Mutating a minibinder against bacterial GlcG

The target is the bacterial protein GlcG.

Target sequence: MNFSLATATTIAQETLLHGQRSGAAPLAVAVLDGGGHPIALMRSDGAGFLRTDIATAKAWGALGMGEPSAQLAIRAQKNPEFFTSLAQVSGGRIALAAGGVLCQGVNGEILGAVGVSGDTADADERCAIAGIQAAGLTAIGGPR

Starting binder sequence: MTEQEKRRIEDRKLMKELAKELREKQPEELLKNLNKMQEGMTDEEVEDMVKLLKAMLKTIDTQ

Predicted starting complex, target first:
Amino acid sequence: MNFSLATATTIAQETLLHGQRSGAAPLAVAVLDGGGHPIALMRSDGAGFLRTDIATAKAWGALGMGEPSAQLAIRAQKNPEFFTSLAQVSGGRIALAAGGVLCQGVNGEILGAVGVSGDTADADERCAIAGIQAAGLTAIGGPR
Amino acid sequence: MTEQEKRRIEDRKLMKELAKELREKQPEELLKNLNKMQEGMTDEEVEDMVKLLKAMLKTIDTQ
């Protein structure tokens, strides 16, 4: 089952709130369902419009590959030719930078993914994790 | 036949089947690069590509 709109809205709002409280640059956040479709897309005032596309690609890539985009980024550094080709086959649906985080439900199922763009990749990821946790769900982010 | 050899054959077959289904639903230009890559891919790379093709089909099929 996918996120409810209410849950996705909470995740998106809490993600942006964490960014504001921690002094991040203006962020975009995308919350995708299990099929990779947006449920909620939000931008803080001043966030560039390309940030939403990047946030979506971080989330979609994480969902599709089954691991947070931080881990995909690590793998891409080790095999850049293949990961460049993988992203091209996806039609640009994969962004190889941290900030795409899987959202796990109480039964261990993957409900969808959250993507963030606007500050450093690590800050983007921390905000996504904070938003998911504020909704009472488990975030699957990159290695610490 | 070892379990690794069976999985290698199954994964490559699955990749071809998924690509065929995608070709019916997506612009063929994107899949042209995939056909070119197949002969040089490691087993791990084939596994990654299968994940991607499954995700693309899932997104299309749930629209």

All structures and binding effects described here were computed, and none was measured.

1. Leu52→Asp changed a residue in the binder's third helix that packed against the target's Trp60, Leu86, Val89 and Ser90. The mutant was predicted to bind far more weakly than the starting design, which remained the incumbent. No reliable binding pose emerged, probably because burying a carboxylate among mostly nonpolar side chains is costly.

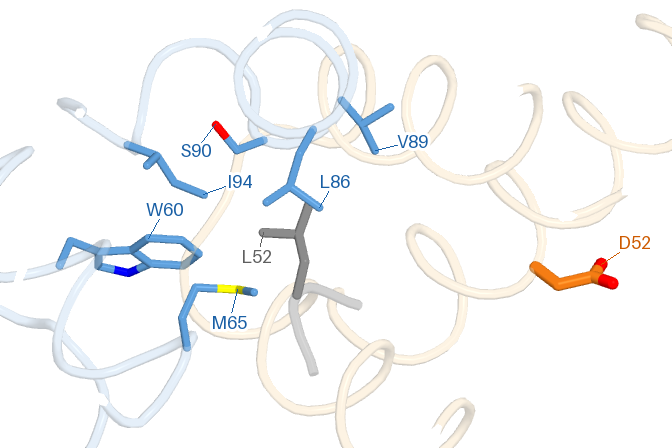
Leu52→Asp, overlaid on the earlier design's pose near target Trp60, Leu86, Val89 and Ser90, with the old side chain gray, the new one orange and target residues blue. Each close-up shows one of several predicted models, with close polar atoms joined by dashes; the description keeps to bonds found in a majority of the models.

2. Thr62→Leu replaced a residue near the end of the same helix that hydrogen-bonded to the target's His37. This mutant came out behind in the prediction. Leucine made no lasting target contact, and its lack of a hydroxyl for the histidine is the likely explanation.

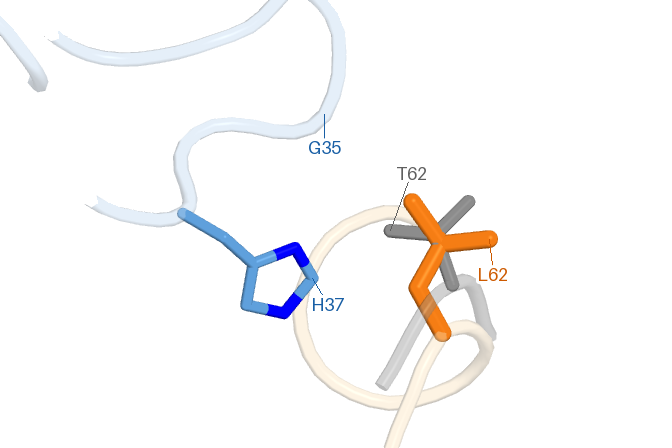
Thr62→Leu beside target Gly35 and His37.

3. Lys51→Arg altered a third-helix side chain lying against the target's Met65. Predicted binding was essentially unchanged, so lysine stayed. Arginine rested on the same methionine, suggesting that either long side chain can supply the carbon surface needed.

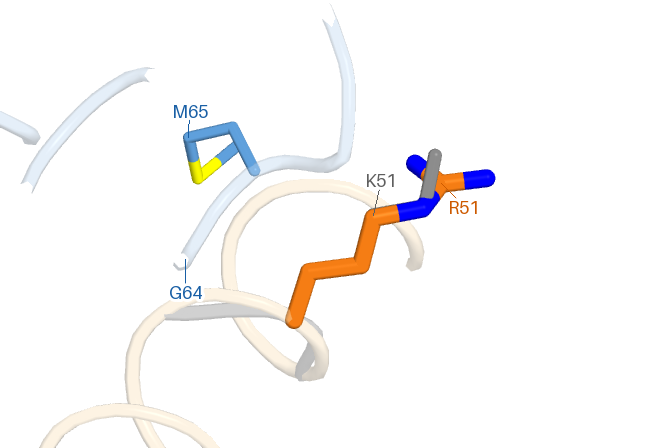
Lys51→Arg with target Gly64 and Met65.

4. Thr59→Ala trimmed a third-helix residue that hydrogen-bonded to the target's Trp60 and Gly35 backbone, and also made a backbone hydrogen bond with its His37. The prediction put the mutant behind the incumbent. Alanine only grazed Gly35 and His37, and the binder's Lys58 stopped packing on Gly35. Losing the hydrogen bonds probably loosened this end of the helix.

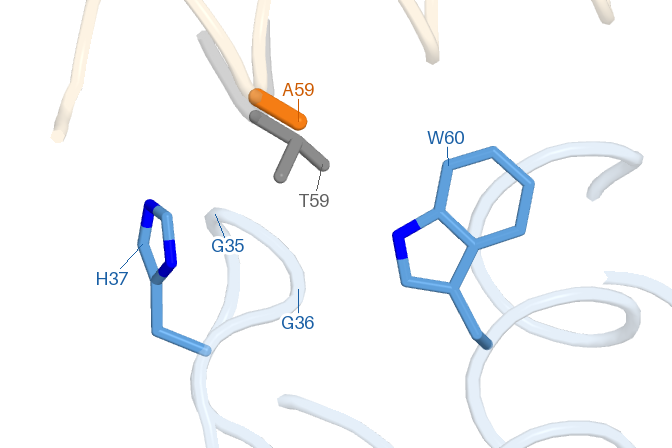
Thr59→Ala among target Gly35, Gly36, His37 and Trp60.

5. Lys58→Ala shortened the neighboring residue, which hydrogen-bonded to the backbone of the target's Gly34 and lay against its Gly35. Much weaker binding was predicted, and the model could not place the binder with confidence. Glycine-rich loops leave their backbone accessible, and lysine's long reach and terminal amine seem well suited to gripping this one.

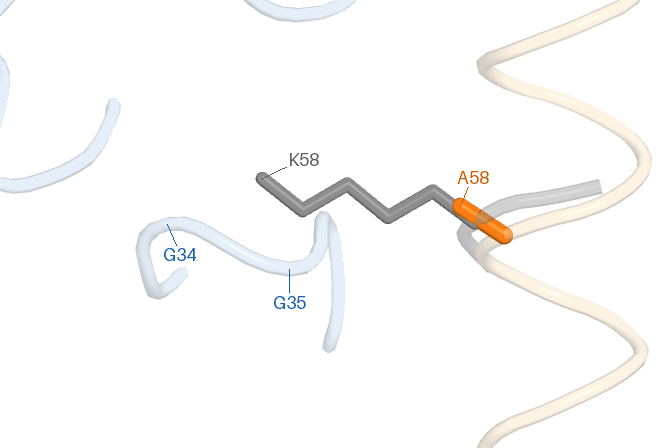
Lys58→Ala next to target Gly34 and Gly35.

6. Met37→Tyr/Leu52→Arg combined a change in the second helix, where methionine touched the target's Phe82 and Ser85, with another at the leucine contacting its Trp60, Leu86, Val89 and Ser90. The pair came out far behind in the prediction, with no dependable pose. A charge at position 52 is the natural suspect, given the aspartate result, but the tyrosine's share cannot be separated out.

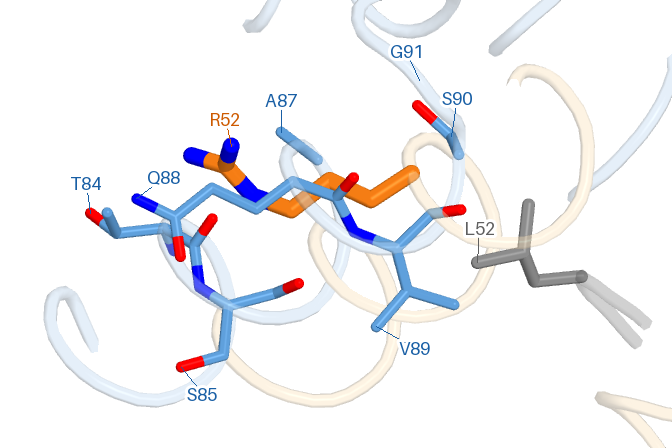
Leu52→Arg, overlaid on the earlier design's pose, with target residues Thr84, Ser85 and Ala87 through Gly91.

7. Thr59→Gln/Asp61→Glu changed the threonine bonded to the target's Gly35, His37 and Trp60, along with an aspartate that had no steady target contact. The mutant was about level with the incumbent in the prediction and was not kept. Gln59 retained the bonds to His37 and Trp60, packed on Trp60, and hydrogen-bonded to the target's Arg93 and the backbone of Gly36 in place of Gly35. Glu61 stayed clear of the target, while the binder's Met56 lost touch with target Val89. Glutamine apparently offered an alternative polar network with no net gain.

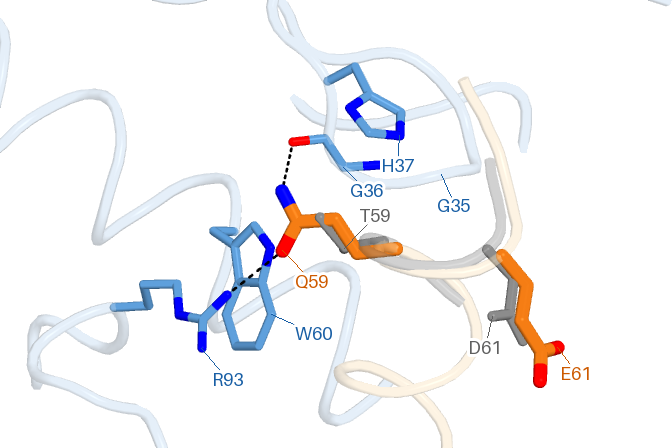
Thr59→Gln/Asp61→Glu with target Gly35, Gly36, His37, Trp60 and Arg93.

8. Ala55→Lys lengthened a small third-helix residue that sat against the target's Trp60 and Gly64. This mutant was predicted to bind much more weakly. Its pose was uncertain, but alanine facing glycine implies a very close approach, probably leaving no room for a long, charged side chain.

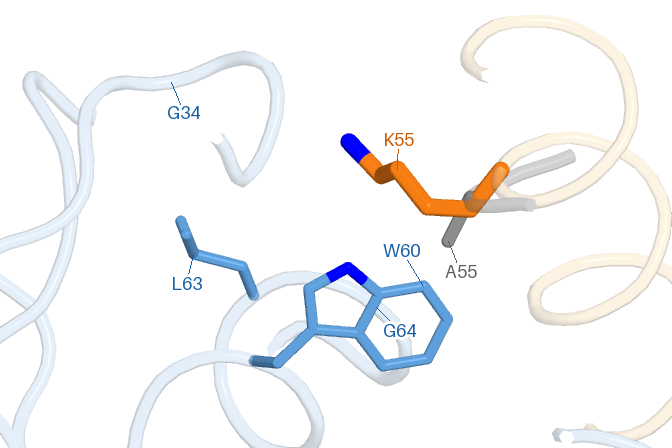
Ala55→Lys near target Gly34, Trp60, Leu63 and Gly64.

9. Asp48→Val replaced a third-helix residue that formed a salt bridge with the target's Arg75 and packed on its Met65 and Phe82. In the prediction it fell behind the incumbent. Valine kept that packing and added target Phe83 and Leu86, but lost the salt bridge. Elsewhere, the binder's Leu34 and Leu52 gained contact with target Val89 and Met65 respectively, while its Met49 and Met56 left Val89 and its Lys58 stopped packing on Gly35. The new nonpolar contacts apparently could not repay the lost charge pair and disturbed packing.

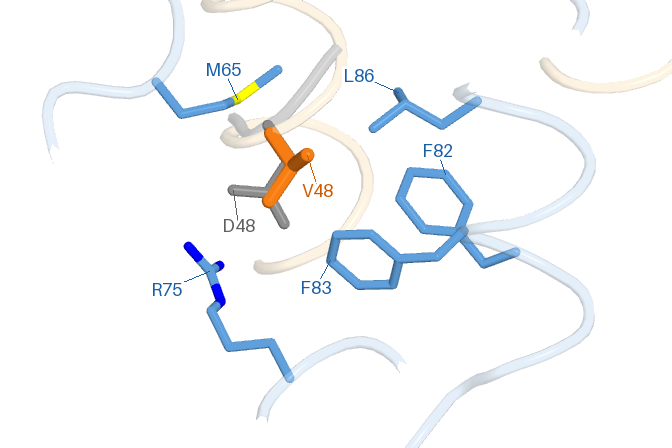
Asp48→Val among target Met65, Arg75, Phe82, Phe83 and Leu86.

10. Glu45→Ile changed a residue early in the third helix that hydrogen-bonded to the target's Asn79 and lay on its Phe82. Predicted binding was far weaker, and no convincing pose was found. Glutamate can rest its carbon chain on a ring while its tip accepts a hydrogen bond, a combination that isoleucine presumably could not replace.

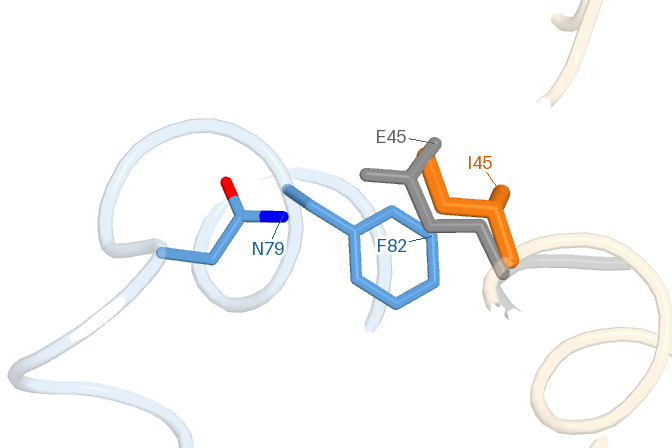
Glu45→Ile beside target Asn79 and Phe82.

11. Met49→Phe/Lys51→Asn altered the methionine nestled against the target's Phe82, Leu86 and Val89, together with the lysine on its Met65. The double mutant came out behind in the prediction, without a trustworthy pose. A rigid ring may fit poorly where methionine could bend, or asparagine may be too short to cover Met65. Either mutation, or both, could be responsible.

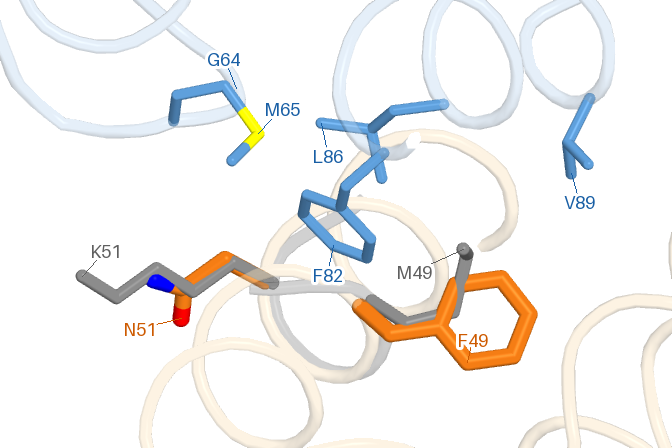
Met49→Phe/Lys51→Asn with target Gly64, Met65, Phe82, Leu86 and Val89.

12. Met56→Tyr put an aromatic ring at a third-helix position contacting the target's Trp60, Val89 and Ser90. The mutant was predicted to bind more weakly. With its placement unresolved, I can only infer that the broad ring fitted this space less well than a slender, flexible chain.

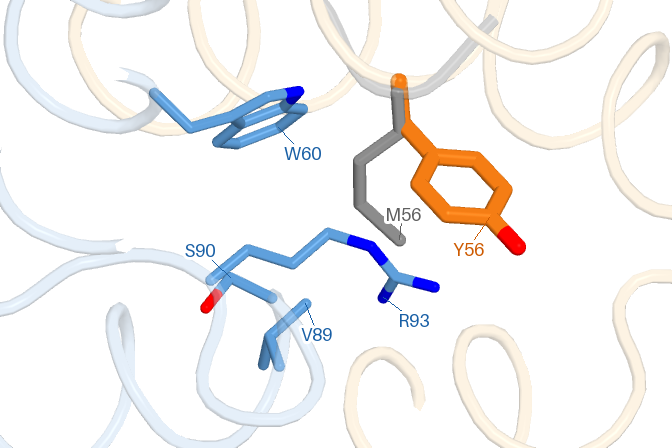
Met56→Tyr near target Trp60, Val89, Ser90 and Arg93.

13. Thr62→Ser removed a methyl group from the residue hydrogen-bonded to the target's His37. It came out ahead in the prediction and became the incumbent. Serine preserved the bond, the binder's Asn33 gained a hydrogen bond to target Gln88, and its Lys58 no longer packed on target Gly35. Together with the leucine result, this suggests that a small hydroxyl-bearing residue suits the site, though the contacts do not clearly explain serine's advantage.

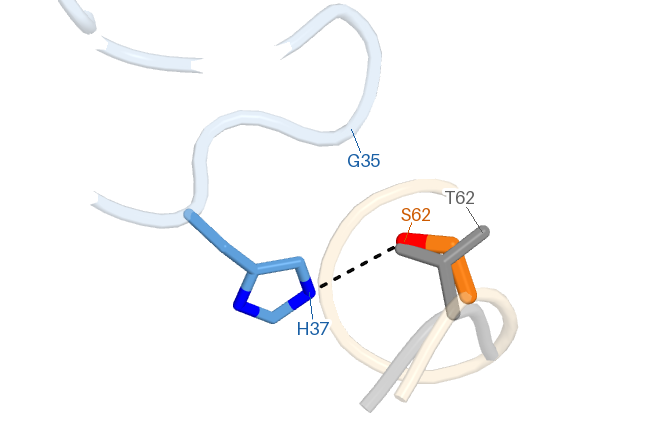
Thr62→Ser beside target Gly35 and His37.

14. Leu30→Arg changed a second-helix residue that only brushed the target's Gln88, Val89 and Gly91. Predicted to bind far more tightly, this mutant took over as incumbent, carrying Ser62 with it. Arginine hydrogen-bonded to the Val89 backbone and packed on Val89 and Gly91, despite lying near the target's positively charged Arg93. The binder's Leu34 and Met37 also settled onto Val89, with Met37 leaving target Phe82 and Ser85, and Asn33 giving up its bond to Gln88. Backbone carbonyls are exposed where a helix ends, as the target's does here, so arginine probably found a good anchor for the binder's second helix.

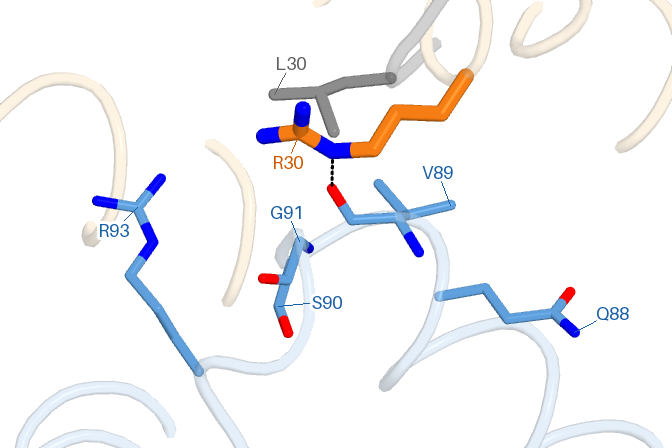
Leu30→Arg with target Gln88, Val89, Ser90, Gly91 and Arg93.

15. Thr59→Ser took a methyl group from the threonine bonded to the target's Gly35, His37 and Trp60. Weaker binding than the incumbent's was predicted. Serine held only the backbone hydrogen bond with His37, so a hydroxyl alone was evidently insufficient. Threonine's branch may orient its hydroxyl, whereas glutamine could reach partners through its length.

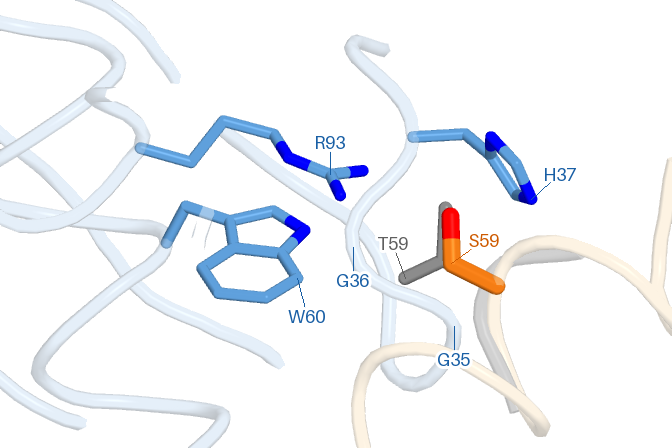
Thr59→Ser among target Gly35, Gly36, His37, Trp60 and Arg93.

16. Met56→Phe again replaced the methionine touching the target's Trp60, Val89 and Ser90. The prediction left it far behind the incumbent. Phenylalanine packed on Trp60, Ser90 and Arg93 of the target, but missed Val89. Since tyrosine also fared poorly, ring shape seems a likelier problem than tyrosine's hydroxyl.

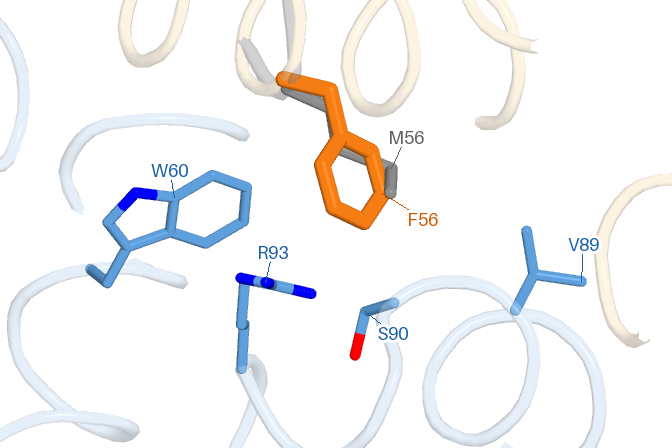
Met56→Phe near target Trp60, Val89, Ser90 and Arg93.

17. Asp11→Asn/Met15→Tyr changed first-helix residues that had no persistent contact with the target. The mutant was predicted to bind more tightly and became the incumbent. Neither new residue made steady target contact either, so the interface does not explain the gain. An effect on the binder's own fold is possible, and neither mutation can be credited individually.

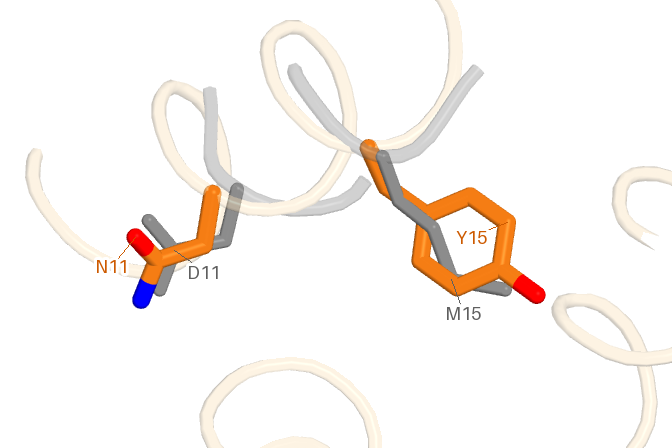
Asp11→Asn/Met15→Tyr, with no target residue close enough to be drawn.

The best design overall was therefore Asp11→Asn/Met15→Tyr/Leu30→Arg/Thr62→Ser. It was predicted to bind far more tightly than the starting design, with a confidently modelled interface.

Final binder sequence: MTEQEKRRIENRKLYKELAKELREKQPEERLKNLNKMQEGMTDEEVEDMVKLLKAMLKTIDSQ

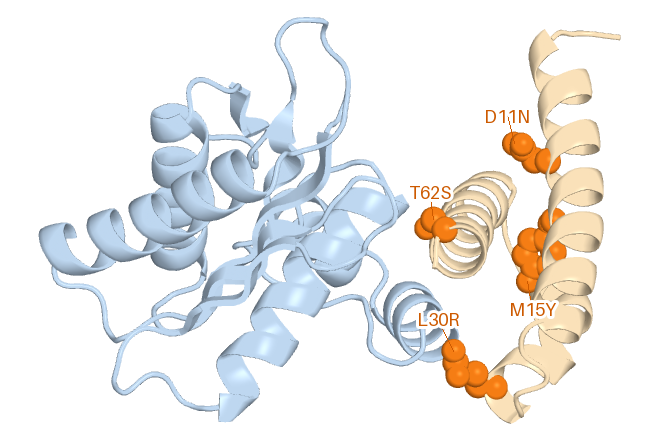
The final complex, with the target pale blue, the binder pale orange and side chains that differ from the start as orange spheres.

For this target, the predictions favor a helix with a closely fitted nonpolar center. The binder's Met49, Leu52 and Met56 covered the target surface formed by Trp60, Phe82, Leu86 and Val89, while its small Ala55 allowed a close approach to target Gly64. A long side chain, lysine or arginine, suited binder position 51 against target Met65.

Around that center, they favor polar anchors. At one end, the binder's Glu44 and Asp48 paired with target Arg75, and its Glu45 bonded to target Asn79. At the other, the binder's Lys58, Thr59 and Ser62 held the target loop from Gly34 to His37, with glutamine a plausible alternative at 59. On the second helix, Arg30 reached the target's Val89 backbone and gave the largest predicted gain, with binder Leu34 and Met37 packing alongside.

The predictions argue against charge at binder position 52, a long charged residue at 55, aromatic rings at 56, and shortening 58 or 59. They also disfavor trading the polar groups at 45, 48 or 62 for hydrocarbon, even where that adds packing.